Biochemist: The target is 4-carboxymuconolactone decarboxylase from Mycobacteriales: MSDDSRFGDAVQAGLRVRREVMGDEFVDRALARTEGTASQVMQEFVTEHAWDAVWNRPGLDRRSRSLVNLGMLIALRAHGELRGHVRGALRNGLTREEIVEVVVQATAYCGAPAGLSAMTVVQEVFDETD

The starting design is an 87-residue minibinder: SEDDEEDDAFDKEHVGYLPPAGQKARQALRAAQRAFVADPSDENSQEFINALLPQIYLFKASKDEKAKEVMAIIILRAIFKVGDSGI

How does it sit?

Structural biologist: Its third and fourth helices lie against a hydrophobic stretch of the target that includes Val41, Met42, Phe45 and Val46. Its C-terminal loop reaches the target's Arg18, Arg33, Trp51, Glu81 and His85. All structures and outcomes here come from computation, with nothing measured in an assay.

Biochemist: The first round mutates the binder's isoleucine 75, which rests on target Phe45, to tryptophan. What happens?

Structural biologist: It scores below the start. No reliable binding pose emerges, perhaps because the indole is too bulky for that space.

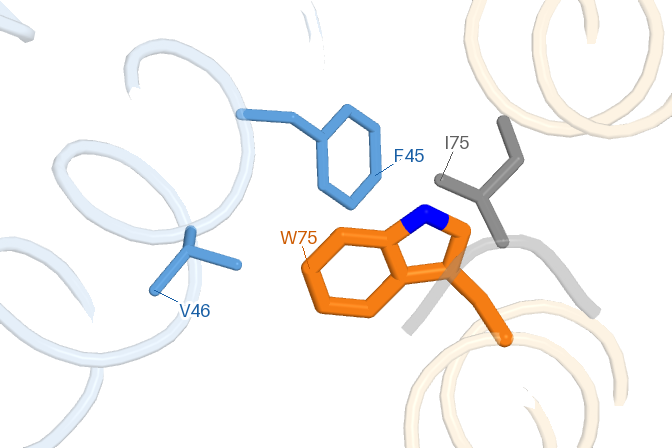
Isoleucine 75 to tryptophan beside target Phe45 and Val46, with the old side chain gray, the new one orange and target residues blue. Throughout, dashed lines are the polar contacts of just the one model drawn; some don't hold up in repeat predictions, and the text doesn't count them.

Biochemist: What about serine 85 to valine? That loop serine hydrogen-bonds to target Glu81.

Structural biologist: Predicted binding is improved, making this the best design so far. Valine touches target Met42 while its backbone hydrogen-bonds to Gln43 and Glu81, so it probably adds nonpolar contact while the main chain handles the polar partners.

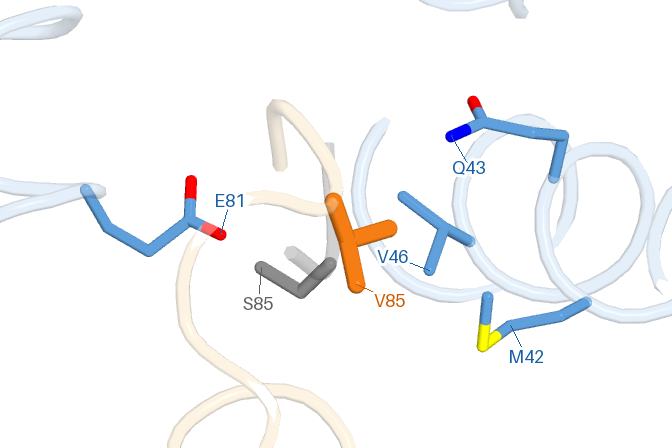
Serine 85 to valine, with target Met42, Gln43, Val46 and Glu81.

Biochemist: Building on that, tyrosine 57, which leans on target Val41, goes to arginine.

Structural biologist: The modelled interaction gets weaker, so tyrosine stays. Arginine finds no lasting partner, and its charge is presumably a poor substitute for a ring against valine.

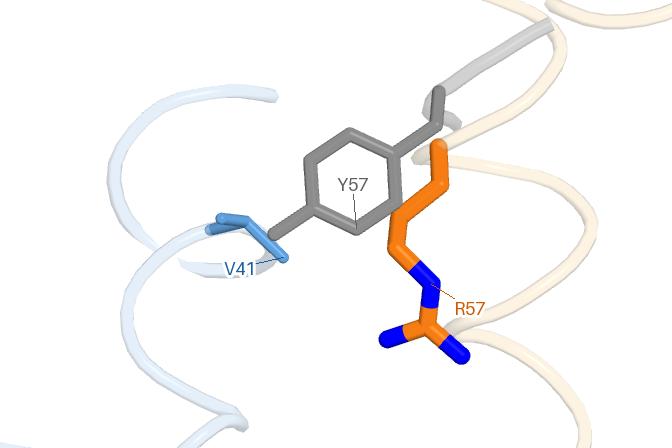
Tyrosine 57 to arginine, near target Val41.

Biochemist: And aspartate 84 to glutamine with valine 85 to glutamine? The aspartate forms a salt bridge with target Arg33, and the valine covers Met42.

Structural biologist: That pair is far inferior by the score, and the binder cannot be placed with confidence. Losing the charge, the nonpolar contact or both could be responsible.

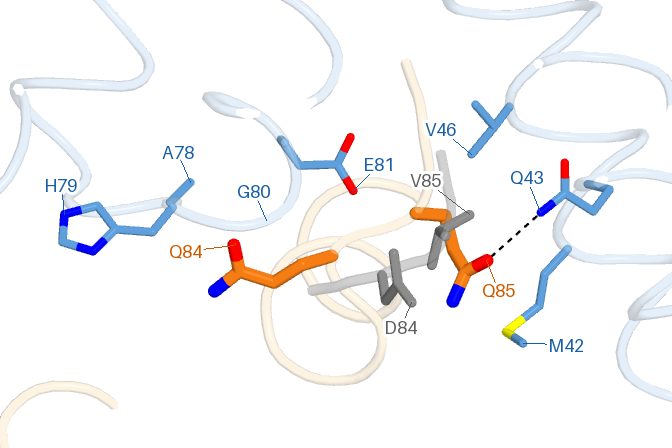
Aspartate 84 and valine 85 each to glutamine, with target residues including Met42, Gln43 and Glu81.

Biochemist: Alanine 72, in the fourth helix, only grazes target Phe45. How does mutating it to lysine fare?

Structural biologist: The predicted effect is large and positive, and lysine is carried forward. It lies against target Phe45 and His49, so its long chain probably spans a gap that alanine leaves open. The binder's Asp84 loses its salt bridge despite the gain.

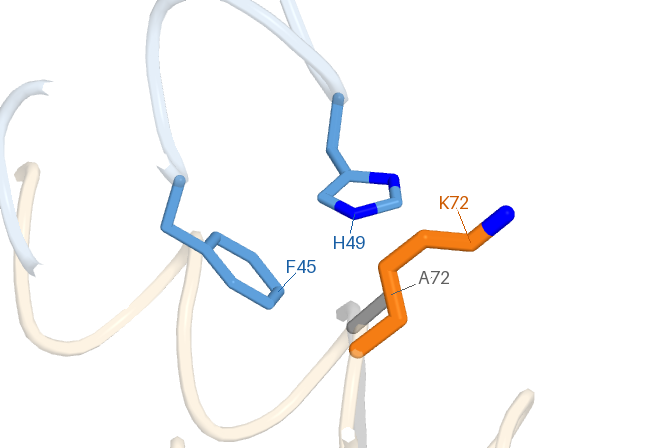
Alanine 72 to lysine, beside target Phe45 and His49.

Biochemist: Next come isoleucine 75 to leucine and isoleucine 79 to phenylalanine. The former touches target Phe45, the latter Met42 and Val46.

Structural biologist: Together they score below the best design so far. Leucine keeps its contact and phenylalanine adds target Phe45, but the binder's Ile56 loses that residue. The new ring may crowd its neighbor, though neither mutation is tested alone.

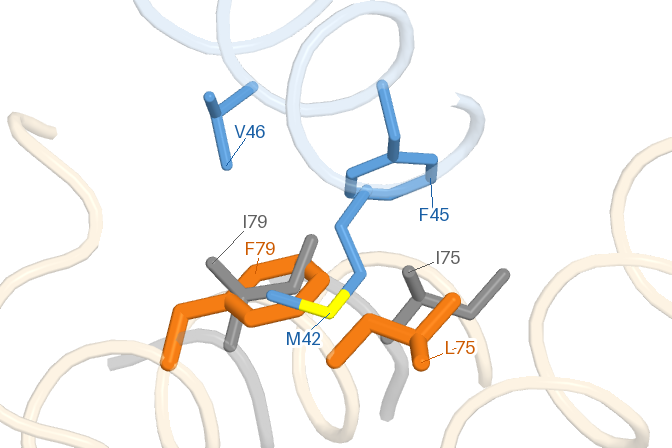
Isoleucine 75 to leucine and isoleucine 79 to phenylalanine, with target Met42, Phe45 and Val46.

Biochemist: What of isoleucine 56 to valine? The isoleucine meets target Val41, Met42 and Phe45.

Structural biologist: Predicted binding is sharply reduced. Valine reaches only Val41, and the binder's Ile49 also loses target Met42. One extra carbon apparently matters for filling this hydrophobic patch.

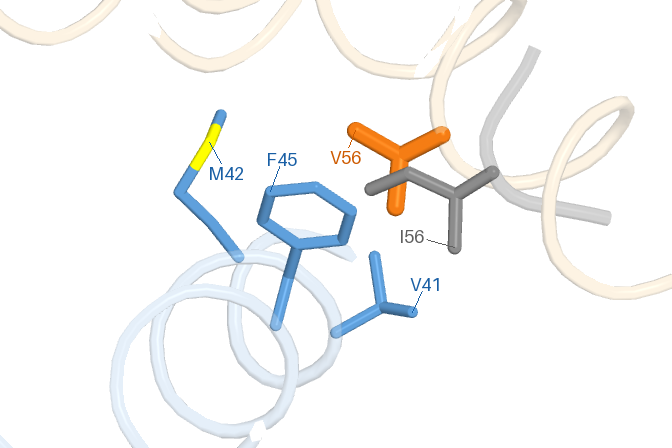
Isoleucine 56 to valine, with target Val41, Met42 and Phe45.

Biochemist: Another round pairs leucine 52 to isoleucine with isoleucine 87 to methionine. Leu52 touches target Met42, while Ile87 touches target Val46, Ala50 and Glu81 and makes backbone hydrogen bonds to Glu81 and His85.

Structural biologist: This version is superior by the score, and both mutations are kept. Ile52 still meets target Met42. Met87 retains target Val46 and those backbone bonds, adding one to Trp51. The binder's Asp84 regains its salt bridge and bonds to target Ser39, although binder Tyr57 and Val85 lose some contacts. The loop may settle more favorably, but the credit cannot be divided.

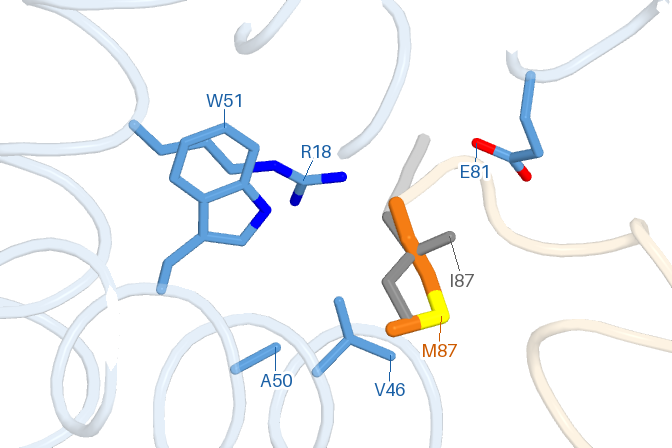
Isoleucine 87 to methionine, with target Arg18, Val46, Ala50, Trp51 and Glu81.

Biochemist: Glycine 86 bonds through its backbone to target Arg18. Suppose it becomes asparagine?

Structural biologist: Predicted binding is essentially unchanged, so glycine remains. Asparagine keeps the bond and brushes target Glu81, which suggests the main chain does the work here.

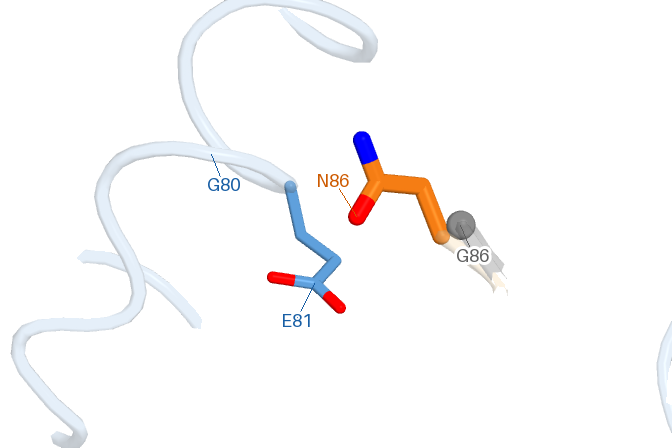
Glycine 86 to asparagine, near target Gly80 and Glu81.

Biochemist: How about phenylalanine 80 to lysine with methionine 87 to phenylalanine? Phe80 nestles among target Leu73, Leu76, Ala78 and Glu81, and Met87 lies on target Val46.

Structural biologist: The modelled interaction gets much weaker. Lysine forms a salt bridge with target Glu81 but abandons the nonpolar cluster. The new phenylalanine touches target Val46 and Ala50 but loses the backbone bonds to Trp51 and Glu81. A charge pair probably cannot repay those losses, though either mutation could dominate.

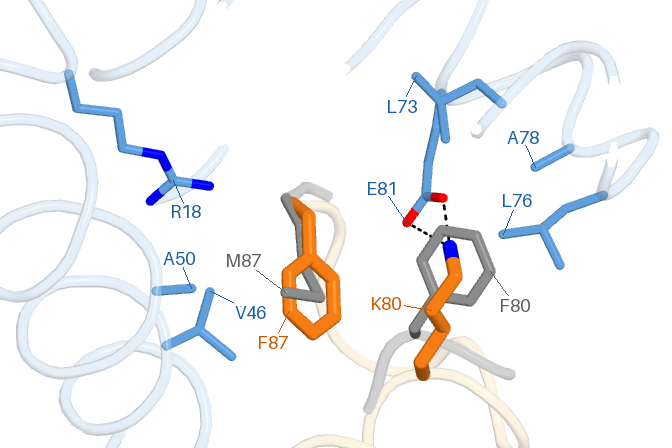
Phenylalanine 80 to lysine and methionine 87 to phenylalanine, with target residues including Val46, Ala50, Leu73, Leu76 and Glu81.

Biochemist: The binder's own leucine 76 sits against target Phe45 and His49. What does lysine do there?

Structural biologist: It scores far below the best design so far. Lysine keeps both contacts and adds a hydrogen bond to the His49 backbone, so its own contacts don't explain the drop. Burying a charge may be costly, and the binder's loop also loses its salt bridge to target Arg33 and its bond to Trp51.

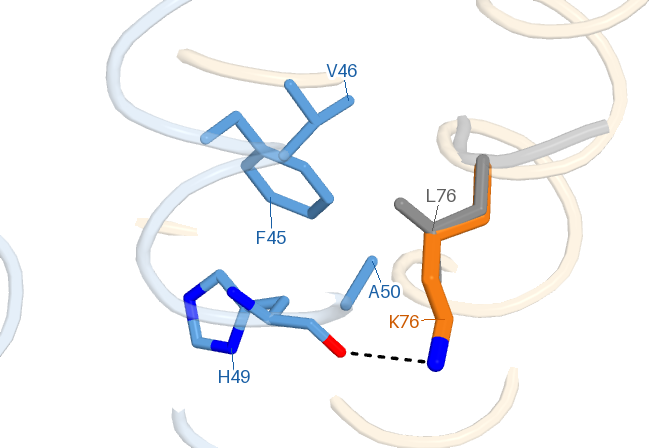
Leucine 76 to lysine, with target Phe45, Val46, His49 and Ala50.

Biochemist: Now take glutamate 5 to aspartate and glycine 86 to aspartate. Glu5 has no stable target contact, and Gly86 has its bond to target Arg18.

Structural biologist: The predicted effect is about neutral, and neither is adopted. Asp5 finds no partner either, while Asp86 keeps the backbone bond. Its charge sits near target Glu81, but any repulsion seems small or offset.

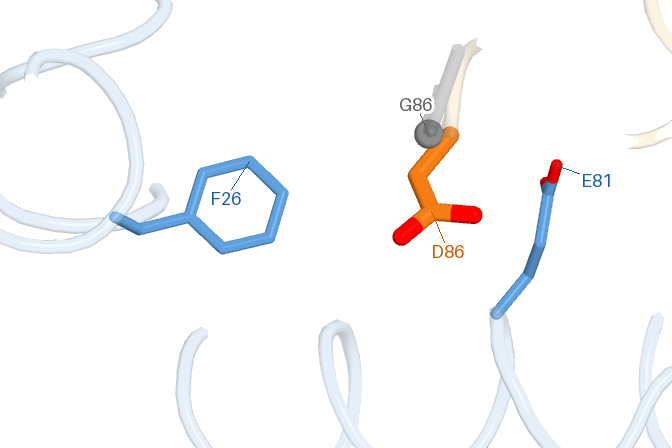
Glycine 86 to aspartate, near target Phe26 and Glu81.

Biochemist: And lysine 72, lying along target Phe45 and His49, to arginine?

Structural biologist: The two score about level, so lysine stays. Arginine keeps both contacts and adds a hydrogen bond to His49. Reach seems to matter more than which basic group ends the chain.

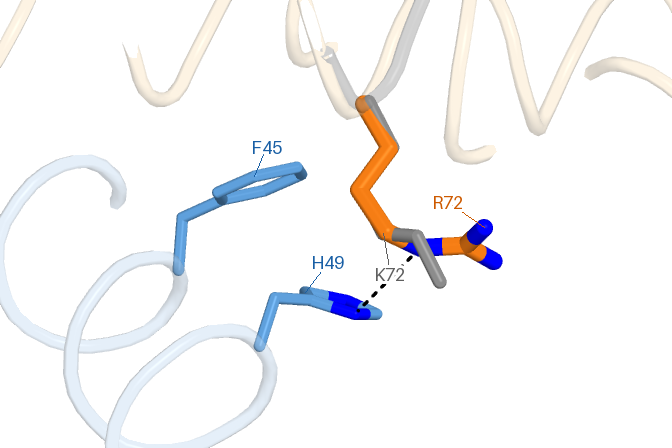
Lysine 72 to arginine, beside target Phe45 and His49.

Biochemist: What about methionine 87 to aspartate? Methionine touches target Val46, with backbone bonds to Trp51, Glu81 and His85.

Structural biologist: Predicted binding is reduced. Aspartate forms a salt bridge with target Arg18 and bonds to Trp51 but leaves Val46, while the binder's Phe80 slips off target Leu73, Leu76 and Ala78. The new polar contacts may pull this region away from its hydrophobic seat.

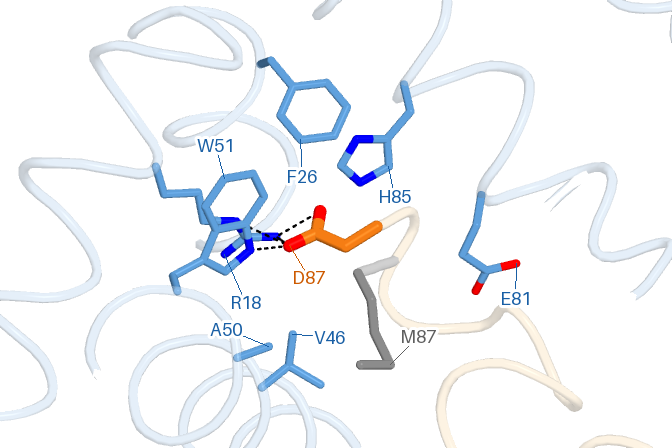
Methionine 87 to aspartate, with target residues including Arg18, Val46, Trp51 and His85.

Biochemist: Then isoleucine 49 to arginine is combined with isoleucine 75 to tryptophan. Those isoleucines contact target Met42 and Phe45, respectively.

Structural biologist: The predicted effect is strongly negative, and the binder's placement becomes uncertain. That tryptophan is unfavorable alone in the starting design, so arginine's share is unclear, though a charge may suit Met42 poorly.

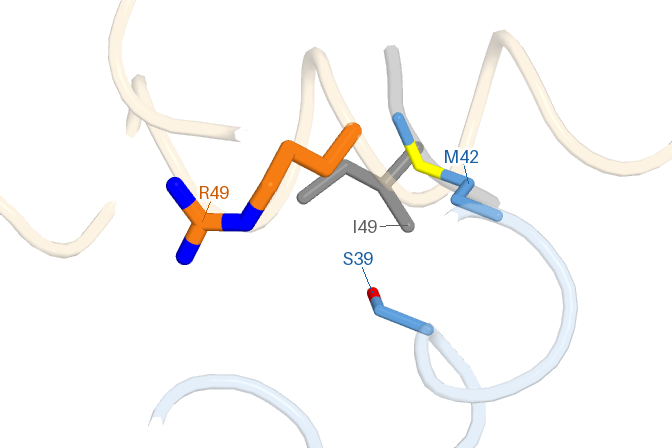
Isoleucine 49 to arginine, near target Ser39 and Met42.

Biochemist: And isoleucine 79 to alanine? Here the isoleucine touches target Met42, Phe45 and Val46.

Structural biologist: The modelled interaction is about as strong as before, and isoleucine is retained. Alanine touches only Met42, while the binder's Val85 picks up target Arg18 and Val46. That may compensate, or bulk here may simply contribute little.

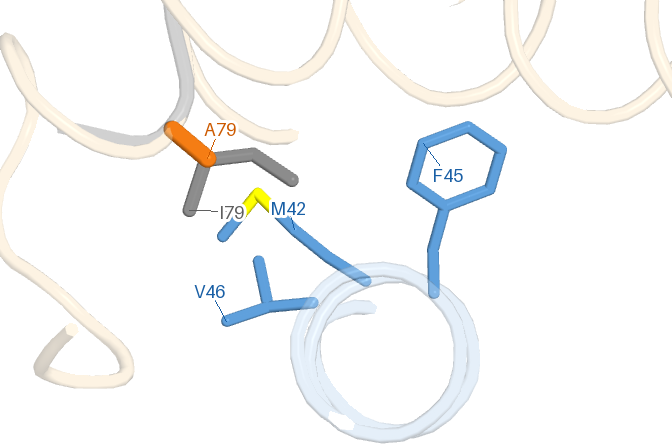
Isoleucine 79 to alanine, with target Met42, Phe45 and Val46.

Biochemist: Which design is best overall?

Structural biologist: The one carrying leucine 52 to isoleucine, alanine 72 to lysine, serine 85 to valine and isoleucine 87 to methionine. It scores far above the start, with a confidently predicted interface. Its sequence is: SEDDEEDDAFDKEHVGYLPPAGQKARQALRAAQRAFVADPSDENSQEFINAILPQIYLFKASKDEKAKEVMKIIILRAIFKVGDVGM

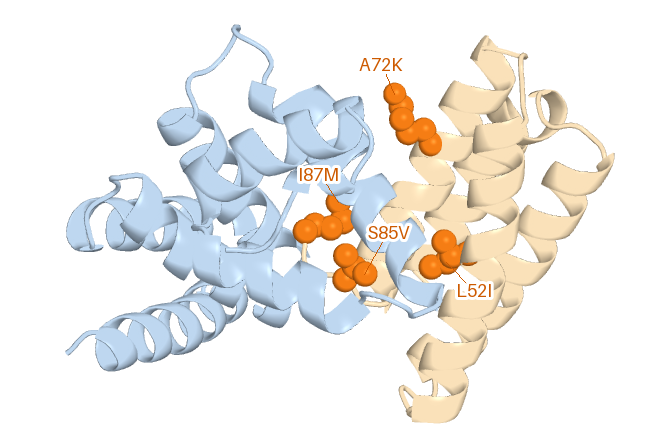
The whole final complex, with the target pale blue, the binder pale orange and side chains that differ from the start as orange spheres.

Biochemist: So what does this target want from a binder?

Structural biologist: The predictions favor a closely fitted hydrophobic face over target Val41, Met42, Phe45 and Val46, supplied by binder Ile49, Ile52, Ile56, Phe59, Ile75, Leu76 and Ile79. Ile56 needs its full length, whereas position 79 tolerates alanine. A long lysine or arginine at binder position 72 reaches target Phe45 and His49, and binder Phe80 appears to suit the cluster around target Leu73.

In the binder's loop, they favor valine at 85, with Asp84 facing target Arg33, Met87 on target Val46, and the backbone bonding to nearby polar groups. Position 86 tolerates asparagine or aspartate.

They disfavor tryptophan at 75 and the charged replacements Arg57, Lys76 and Asp87. Glutamines at 84 and 85, Leu75 with Phe79, and Lys80 with Phe87 are also disfavored, though known only as pairs. In these models, a new salt bridge or hydrogen bond is a poor trade for well-fitted nonpolar contact.